# Side-chain choices for a minibinder against a UspA domain-containing protein

The binder covered a mostly helical surface of its target, a UspA domain-containing protein. A cluster of lysines lay at one end, followed by a stretch of hydrophobic and small polar side chains.

Target sequence: MKTILLPTDFSKNSINAIKYATELFKNEVCDFYVLNVQKASSFISDDMMSVSTSTTIYSTLIDAAKKSISNIISGIEIKKKNSNHKFHSIVDYDNFIDSINQTSKKHQVDLIVMGTKGASGLKRVLFGSNTARVMQRCNVPVLAIPDGCKFSSLKKIAFTTNHINIFTIEELETLKWLVAFCKSELYILHVADEHHLAQKQMQNMEFFDAYFPNAFHDFIDVNYKDMFDTVHKYLTDNNINLLSMISEKHSFLERLFTRHALETFAFSIDVPFLVMERANEKS

The 63-residue starting binder met this surface with two helices: DDDDEDDEQVLFGFTQALFDLFLKQRKAGKLTPALRKAFVKIFKSLVKMSPNPAIIEMLRIAQ

This is the structural model for those sequences.
Amino acid sequence: MKTILLPTDFSKNSINAIKYATELFKNEVCDFYVLNVQKASSFISDDMMSVSTSTTIYSTLIDAAKKSISNIISGIEIKKKNSNHKFHSIVDYDNFIDSINQTSKKHQVDLIVMGTKGASGLKRVLFGSNTARVMQRCNVPVLAIPDGCKFSSLKKIAFTTNHINIFTIEELETLKWLVAFCKSELYILHVADEHHLAQKQMQNMEFFDAYFPNAFHDFIDVNYKDMFDTVHKYLTDNNINLLSMISEKHSFLERLFTRHALETFAFSIDVPFLVMERANEKS
Amino acid sequence: DDDDEDDEQVLFGFTQALFDLFLKQRKAGKLTPALRKAFVKIFKSLVKMSPNPAIIEMLRIAQ
């Protein structure tokens, strides 16, 4: 059984991601948590000290949001009822990241599935700010679904690494069960860039031989400016259906650098993008 | 596609539910300046999410 968190702002992109998750997990027993986080405090000014005014705004937002989640669920279940799937609705307030983290801990969420764009559809940012923040600040794997991307099959899954760290099986558990569940061919894309350490690559090869013995291996050399275009071309040329990687959580300076790379890279991608977290890292 | 149209109606339905509650408060004489200001902020946020002419008109009426 898998527990899946499905954040929504009621945008078409977020609903598409919900539908993608239900198709991906069609043969799995799942608890789906559809979460909407209302920015209620941002609508109430400091001169609004009445408890009645605050209560009216909160209850109005809750009622509208709960009805909207119910309509999403009903729309899915009318078209395709699945007895293995149980939907739960959550409406929360405050910081979006805090709500995701609290819900994820409470329900032991295995995966977050989100759209790559928010309701604003900002063309300059591939991820909505919330998707990028979840990938950077949450300890649960995140699957980002491109706009308009419908589920068809995950025949070919890629995992890209520059071998800056040595992997453990706990860090790649989501990749392992996804490959097994979908019966996918796994392609390990070894990227030699400025961070590449050959000794760590050799150790990680032993890891892949042990835990992913049927994986295919491709090796590419990139300069810093061409890495994202090279990976994007690889995905296209090899008909890859999903790209995955581990996000490195680091100090403030490294987090800023990682955020820029992640946002730029995801902007170039038109396939689902799975980001997994380093185990045993602080923050 | 019919699925795409249904999905877009979810956000509009959320907005319309909020607008109906705004009108209910105004008709009942319960629309204080503070409550009106909160609703205006909500509708401004929704116009940013979807600049639908109907949602823009809801904002204009709330102001």

Structures and binding outcomes alike were computed, with no experiments behind them. Each mutant was built on, and compared with, the best design so far, called the template.

## Along the first helix

The first mutant combined aspartate 7 to glutamate with leucine 18 to isoleucine. Asp7 had rested against target Lys12 and Ile15 and formed a salt bridge with Lys19, while Leu18 had covered Thr60, Leu61 and Ala64. Introduced into this binder, the pair was a predicted improvement and became the template. Glu7 additionally reached target Asn16 and Lys150, Ile18 gave up Leu61, and binder Gln25 met target Thr56. Either substitution could have been responsible.

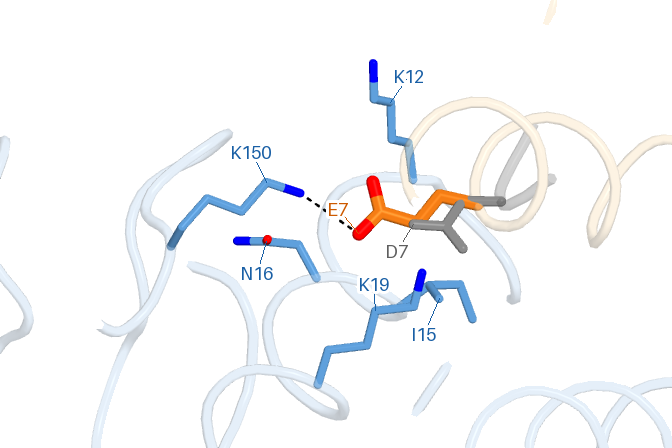
Aspartate 7 to glutamate (old side chain gray, new orange), with target Lys12, Ile15, Asn16, Lys19 and Lys150 in blue. These views use one predicted model apiece and draw its polar contacts as dashes; some don't hold up in repeat predictions, and the text doesn't count them.

Next came aspartate 1 to glutamate, at a terminus without lasting target contact, and alanine 17 to serine, against target Ala64. The predicted affinity exceeded the template's, so both were kept. Glu1 stayed free and Ser17 still touched Ala64, leaving the gain unexplained by contacts.

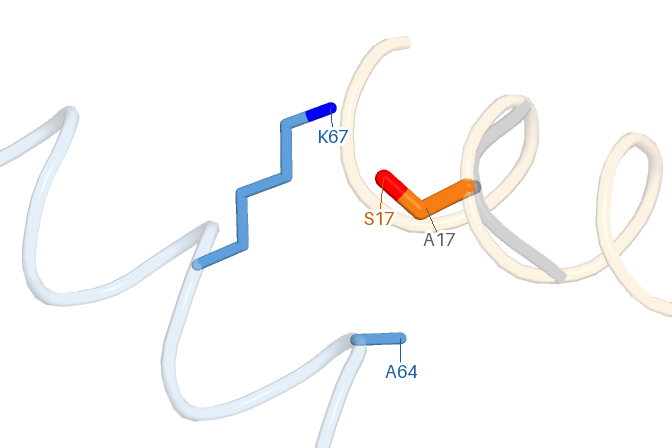
Alanine 17 to serine, with target Ala64 and Lys67.

Aspartate 3 to tryptophan was paired with leucine 11 to valine. Asp3 had made a salt bridge to target Lys79 and a backbone hydrogen bond to Lys19; Leu11 had leaned on Phe10. Together, the substitutions impaired modelled binding and were dropped. Trp3 lay against Lys19 and kept the hydrogen bond but lost the bridge, while the shorter Val11 only grazed Phe10. Both losses may have mattered.

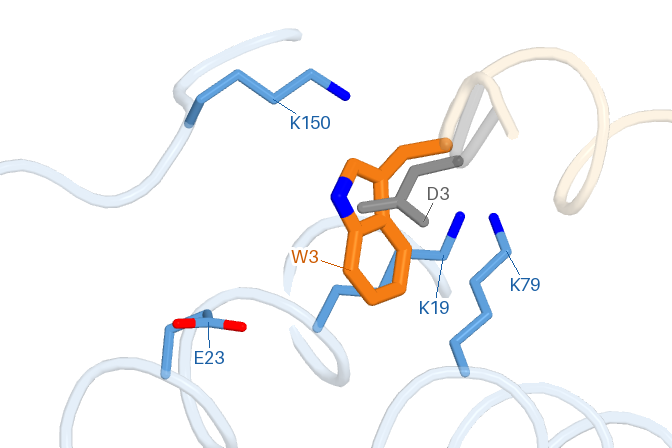
Aspartate 3 to tryptophan, with target Lys19, Glu23, Lys79 and Lys150.

## The second helix and its neighbors

Isoleucine 18 to valine came with leucine 35 to phenylalanine. Ile18 had contacted target Thr60 and Ala64, and Leu35, on the second helix, had sat against Thr53, Thr56 and Ile57. This mutant's predicted binding was weaker than the template's. Phe35 kept the same partners, but Val18 hardly reached the target, and binder Phe39 and Ile42 lost target Ile57. Shrinking one side chain while enlarging another may have unsettled the fit.

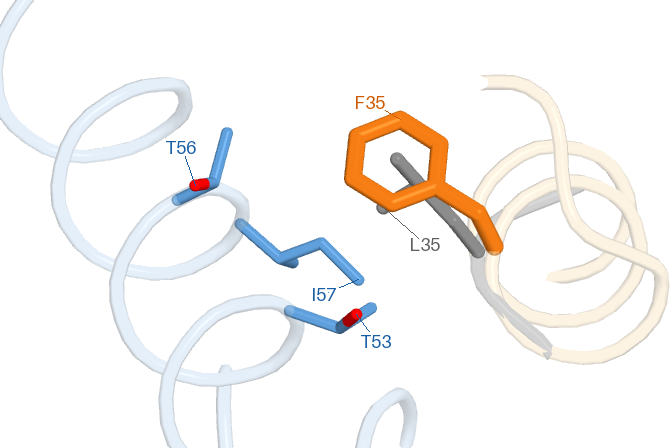
Leucine 35 to phenylalanine, with target Thr53, Thr56 and Ile57.

A triple mutant carried aspartate 3 to tyrosine, isoleucine 42 to serine and methionine 49 to lysine. On the target, Asp3 had engaged Lys19 and Lys79, Ile42 had touched Phe43, Ile57 and Leu61, and Met49 had met Asp9. Computed binding afterward was far weaker. Tyr3 found no stable partner, Ser42 merely brushed Phe43, and Lys49 hydrogen-bonded to the Asp9 backbone. Lost hydrophobic packing at position 42 was a plausible cause, though it was not isolated.

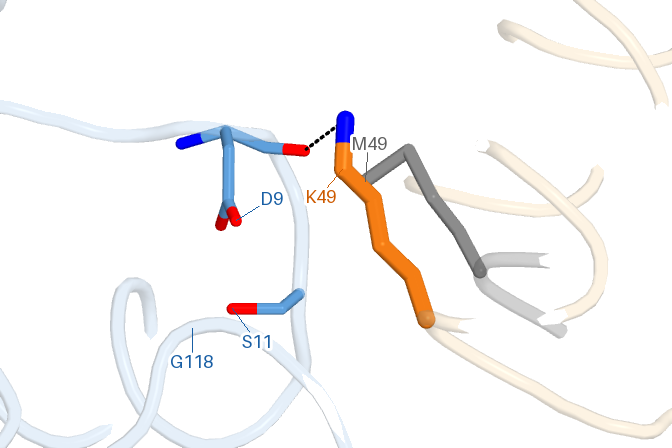
Methionine 49 to lysine, with target Asp9, Ser11 and Gly118.

Methionine 49 to glutamine changed only the residue lying against target Asp9. In this binder, it was predicted to be a neutral change, and the template stood. Gln49 traded that packing for a hydrogen bond to the Asp9 backbone, suggesting that this loop could accept a polar neighbor.

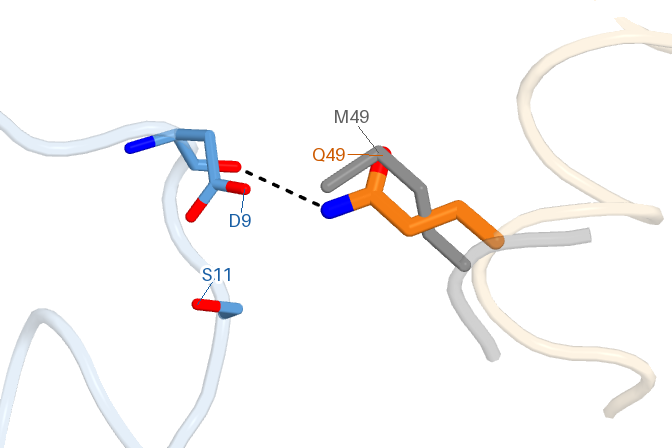
Methionine 49 to glutamine, with target Asp9 and Ser11.

## Around target Phe10 and Ile57

Aspartate 2 to glutamate accompanied valine 10 to methionine. Asp2 had only skimmed target Lys79, whereas Val10 had nestled among Phe10, Ile15 and Ile72. The expected affinity trailed the template's. Glu2 remained peripheral, and Met10 exchanged target Phe10 for Asn71. A long, flexible chain probably fitted this spot less well than compact valine.

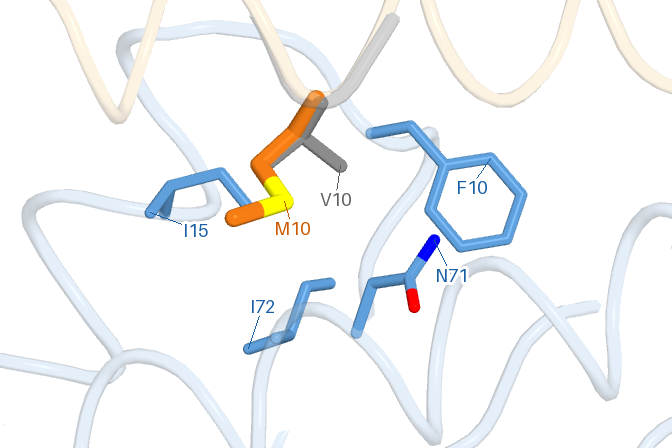
Valine 10 to methionine, with target Phe10, Ile15, Asn71 and Ile72.

Glutamate 7 to aspartate was combined with phenylalanine 14 to tyrosine. Glu7 had spanned target Lys12, Ile15, Asn16, Lys19 and Lys150; Phe14 had lain against Phe10, Ala64, Ala65 and Ser68. When introduced, the pair impaired predicted binding. Asp7 retained only Ile15 and Lys19. Tyr14 added a hydrogen bond to target Gln38, but binder Ser17 and Ile18 lost Ala64 and Thr60, respectively. The new bond apparently did not offset the losses.

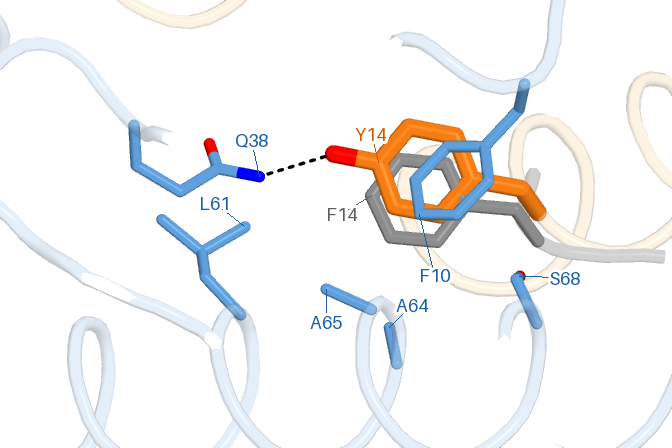
Phenylalanine 14 to tyrosine, with target Phe10, Gln38, Ala64, Ala65 and Ser68.

Leucine 35 to tyrosine and isoleucine 42 to leucine altered two residues that shared target Ile57. Leu35 had also touched Thr53 and Thr56, and Ile42 had reached Phe43 and Leu61. This mutant's modelled binding was far weaker than the template's. Tyr35 reached Phe43 and hydrogen-bonded to the backbone of target Ser50 and Ser54, while Leu42 kept only a glancing contact with Leu61. The bulky ring may have shifted the helix, or leucine's different branching may have spoiled the packing.

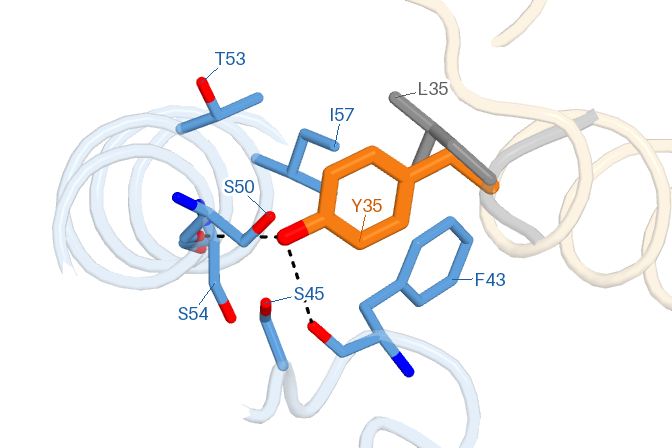
Leucine 35 to tyrosine, with the old binder overlaid on the new pose beside target Phe43, Ser50, Thr53, Ser54 and Ile57.

## The lysine cluster and the adjoining hydrophobic face

Glutamate 7 to asparagine, made alone, removed the charge that had paired with target Lys19 and Lys150. Predicted binding afterward was stronger, and this became the template. Asn7 still rested on target Lys12 and Ile15 and now hydrogen-bonded to Lys19. The contacts did not explain the gain, although a neutral amide may have been cheaper to bury, or may have eased repulsion within the binder's acidic N-terminus.

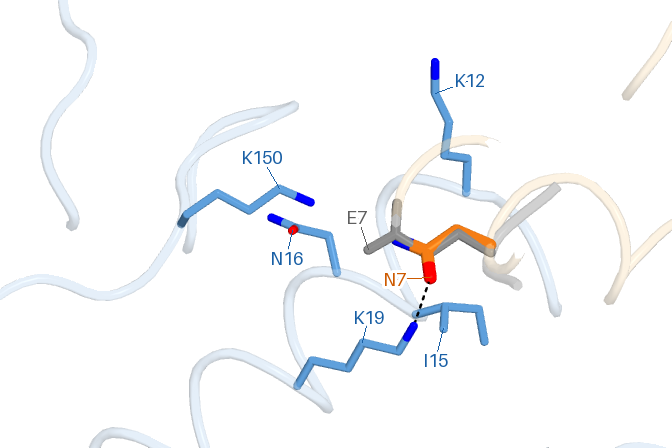
Glutamate 7 to asparagine, with target Lys12, Ile15, Asn16, Lys19 and Lys150.

Another mutant joined leucine 11 to tyrosine, isoleucine 18 to glutamate and lysine 37 to arginine. Leu11 had touched target Phe10, Ile18 had covered Thr60 and Ala64, and Lys37 had grazed target Ser45 and Asp47. The combination was a large predicted setback, and no reliable bound arrangement emerged. Placing a charge in the packing at position 18 and crowding Phe10 were both possible causes.

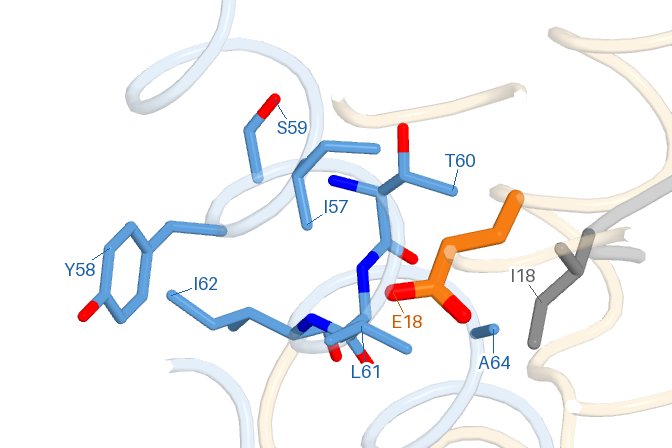
Isoleucine 18 to glutamate, overlaid on the earlier design's pose near target Ile57, Thr60, Leu61 and Ala64.

Valine 10 to aspartate came with lysine 41 to phenylalanine. Val10 had contacted target Phe10, Ile15 and Ile72, and Lys41 had lain along Phe43. The computed affinity fell far below the template's, with no trustworthy complex to inspect. Burying a carboxylate among hydrophobic side chains is costly, which made Asp10 the likelier cause without clearing Phe41.

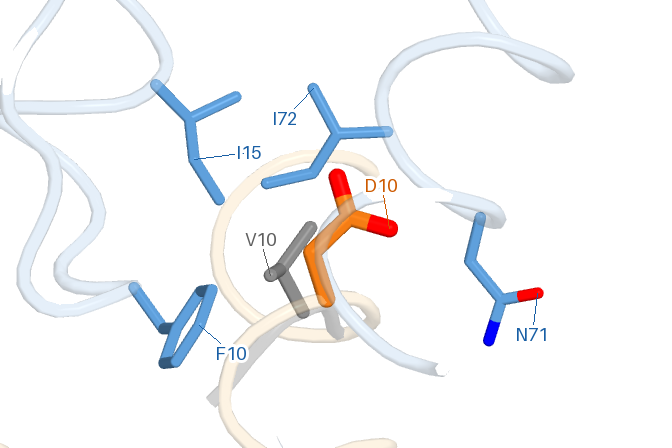
Valine 10 to aspartate, with target Phe10, Ile15, Asn71 and Ile72.

Aspartate 6 to histidine and leucine 11 to lysine replaced a salt-bridge partner of target Lys79 and a packing partner of Phe10. Together they severely impaired predicted binding. His6 touched target Gly75 instead, Lys11 scarcely met Phe10, and binder Val10 also lost that ring. Both substitutions made the binder less acidic near the target's lysines, which may have compounded the poorer packing.

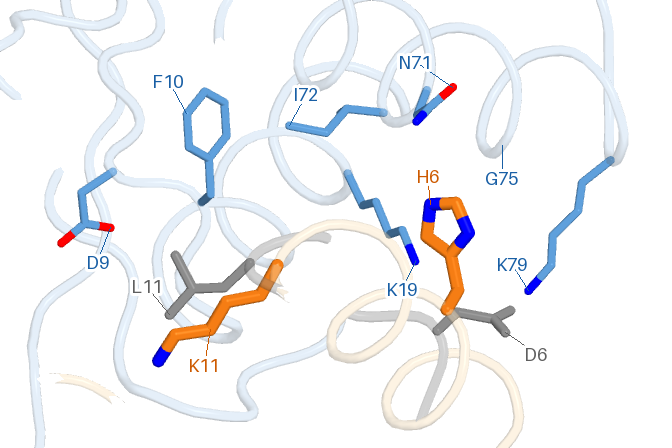
Aspartate 6 to histidine and leucine 11 to lysine, with target residues including Phe10, Gly75 and Lys79.

## The edges of the interface

Lysine 41 to arginine changed a side chain that had rested on target Phe43. This mutant's expected binding was on par with the template's, so lysine stayed. Arg41 kept Phe43 and added target Ser45, while binder Lys37 met target Met48. Either long, basic side chain seemed able to cover the ring.

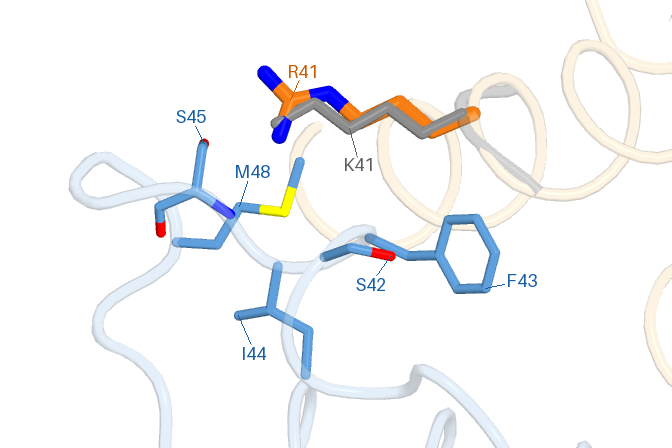
Lysine 41 to arginine, with target Phe43, Ser45 and Met48.

Glutamate 1 to aspartate, aspartate 6 to glutamate and leucine 21 to alanine were made together. Glu1 had lacked a regular partner, Asp6 had paired with target Lys79, and Leu21 had touched Thr60. Modelled binding afterward was stronger, and all three were kept. Asp1 remained free, Ala21 still met Thr60, and Glu6 bridged both Lys19 and Lys79. Glutamate's longer reach may have helped, but its share could not be separated.

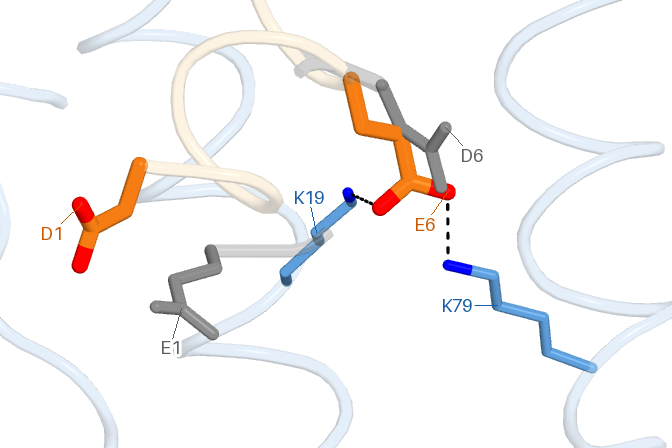
Aspartate 6 to glutamate and glutamate 1 to aspartate, with target Lys19 and Lys79.

## The whole interface

That mutant was the best overall, with a confidently modelled interface and predicted binding far better than the starting binder's. It differed from the start by Glu6, Asn7, Ser17, Ile18 and Ala21.

Final sequence: DDDDEENEQVLFGFTQSIFDAFLKQRKAGKLTPALRKAFVKIFKSLVKMSPNPAIIEMLRIAQ

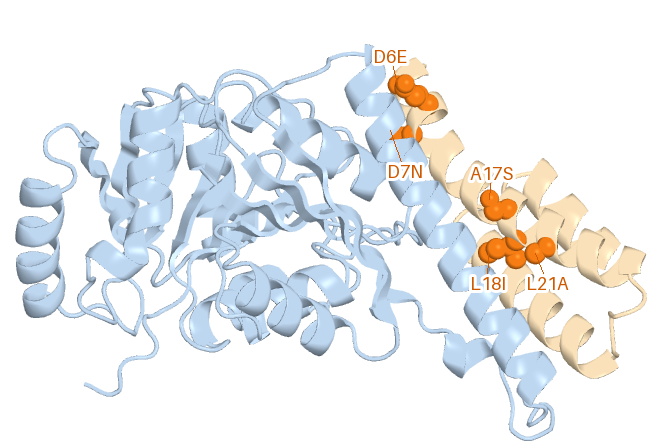
The final complex, with the target pale blue, the binder pale orange and side chains that differ from the start as orange spheres.

The predictions favored a closely fitted hydrophobic face: binder Val10, Leu11 and Phe14 around target Phe10, Ile18 against Thr60 and Ala64, and Leu35 and Ile42 on the patch around Ile57. Toward the target's lysines, they favored acids at binder positions 3 and 6 but a neutral amide at 7, the only improvement traced to a single substitution. Small side chains sufficed at 17 and 21, while 41 accepted lysine or arginine and 49 methionine or glutamine.

They disfavored charges at binder positions 10, 11 and 18, aromatic rings at 3 and 35, and changes of size or shape at 10 and 42. Those warnings all came from combined substitutions, so they supported preserving the hydrophobic face as a whole more firmly than any rule about one residue.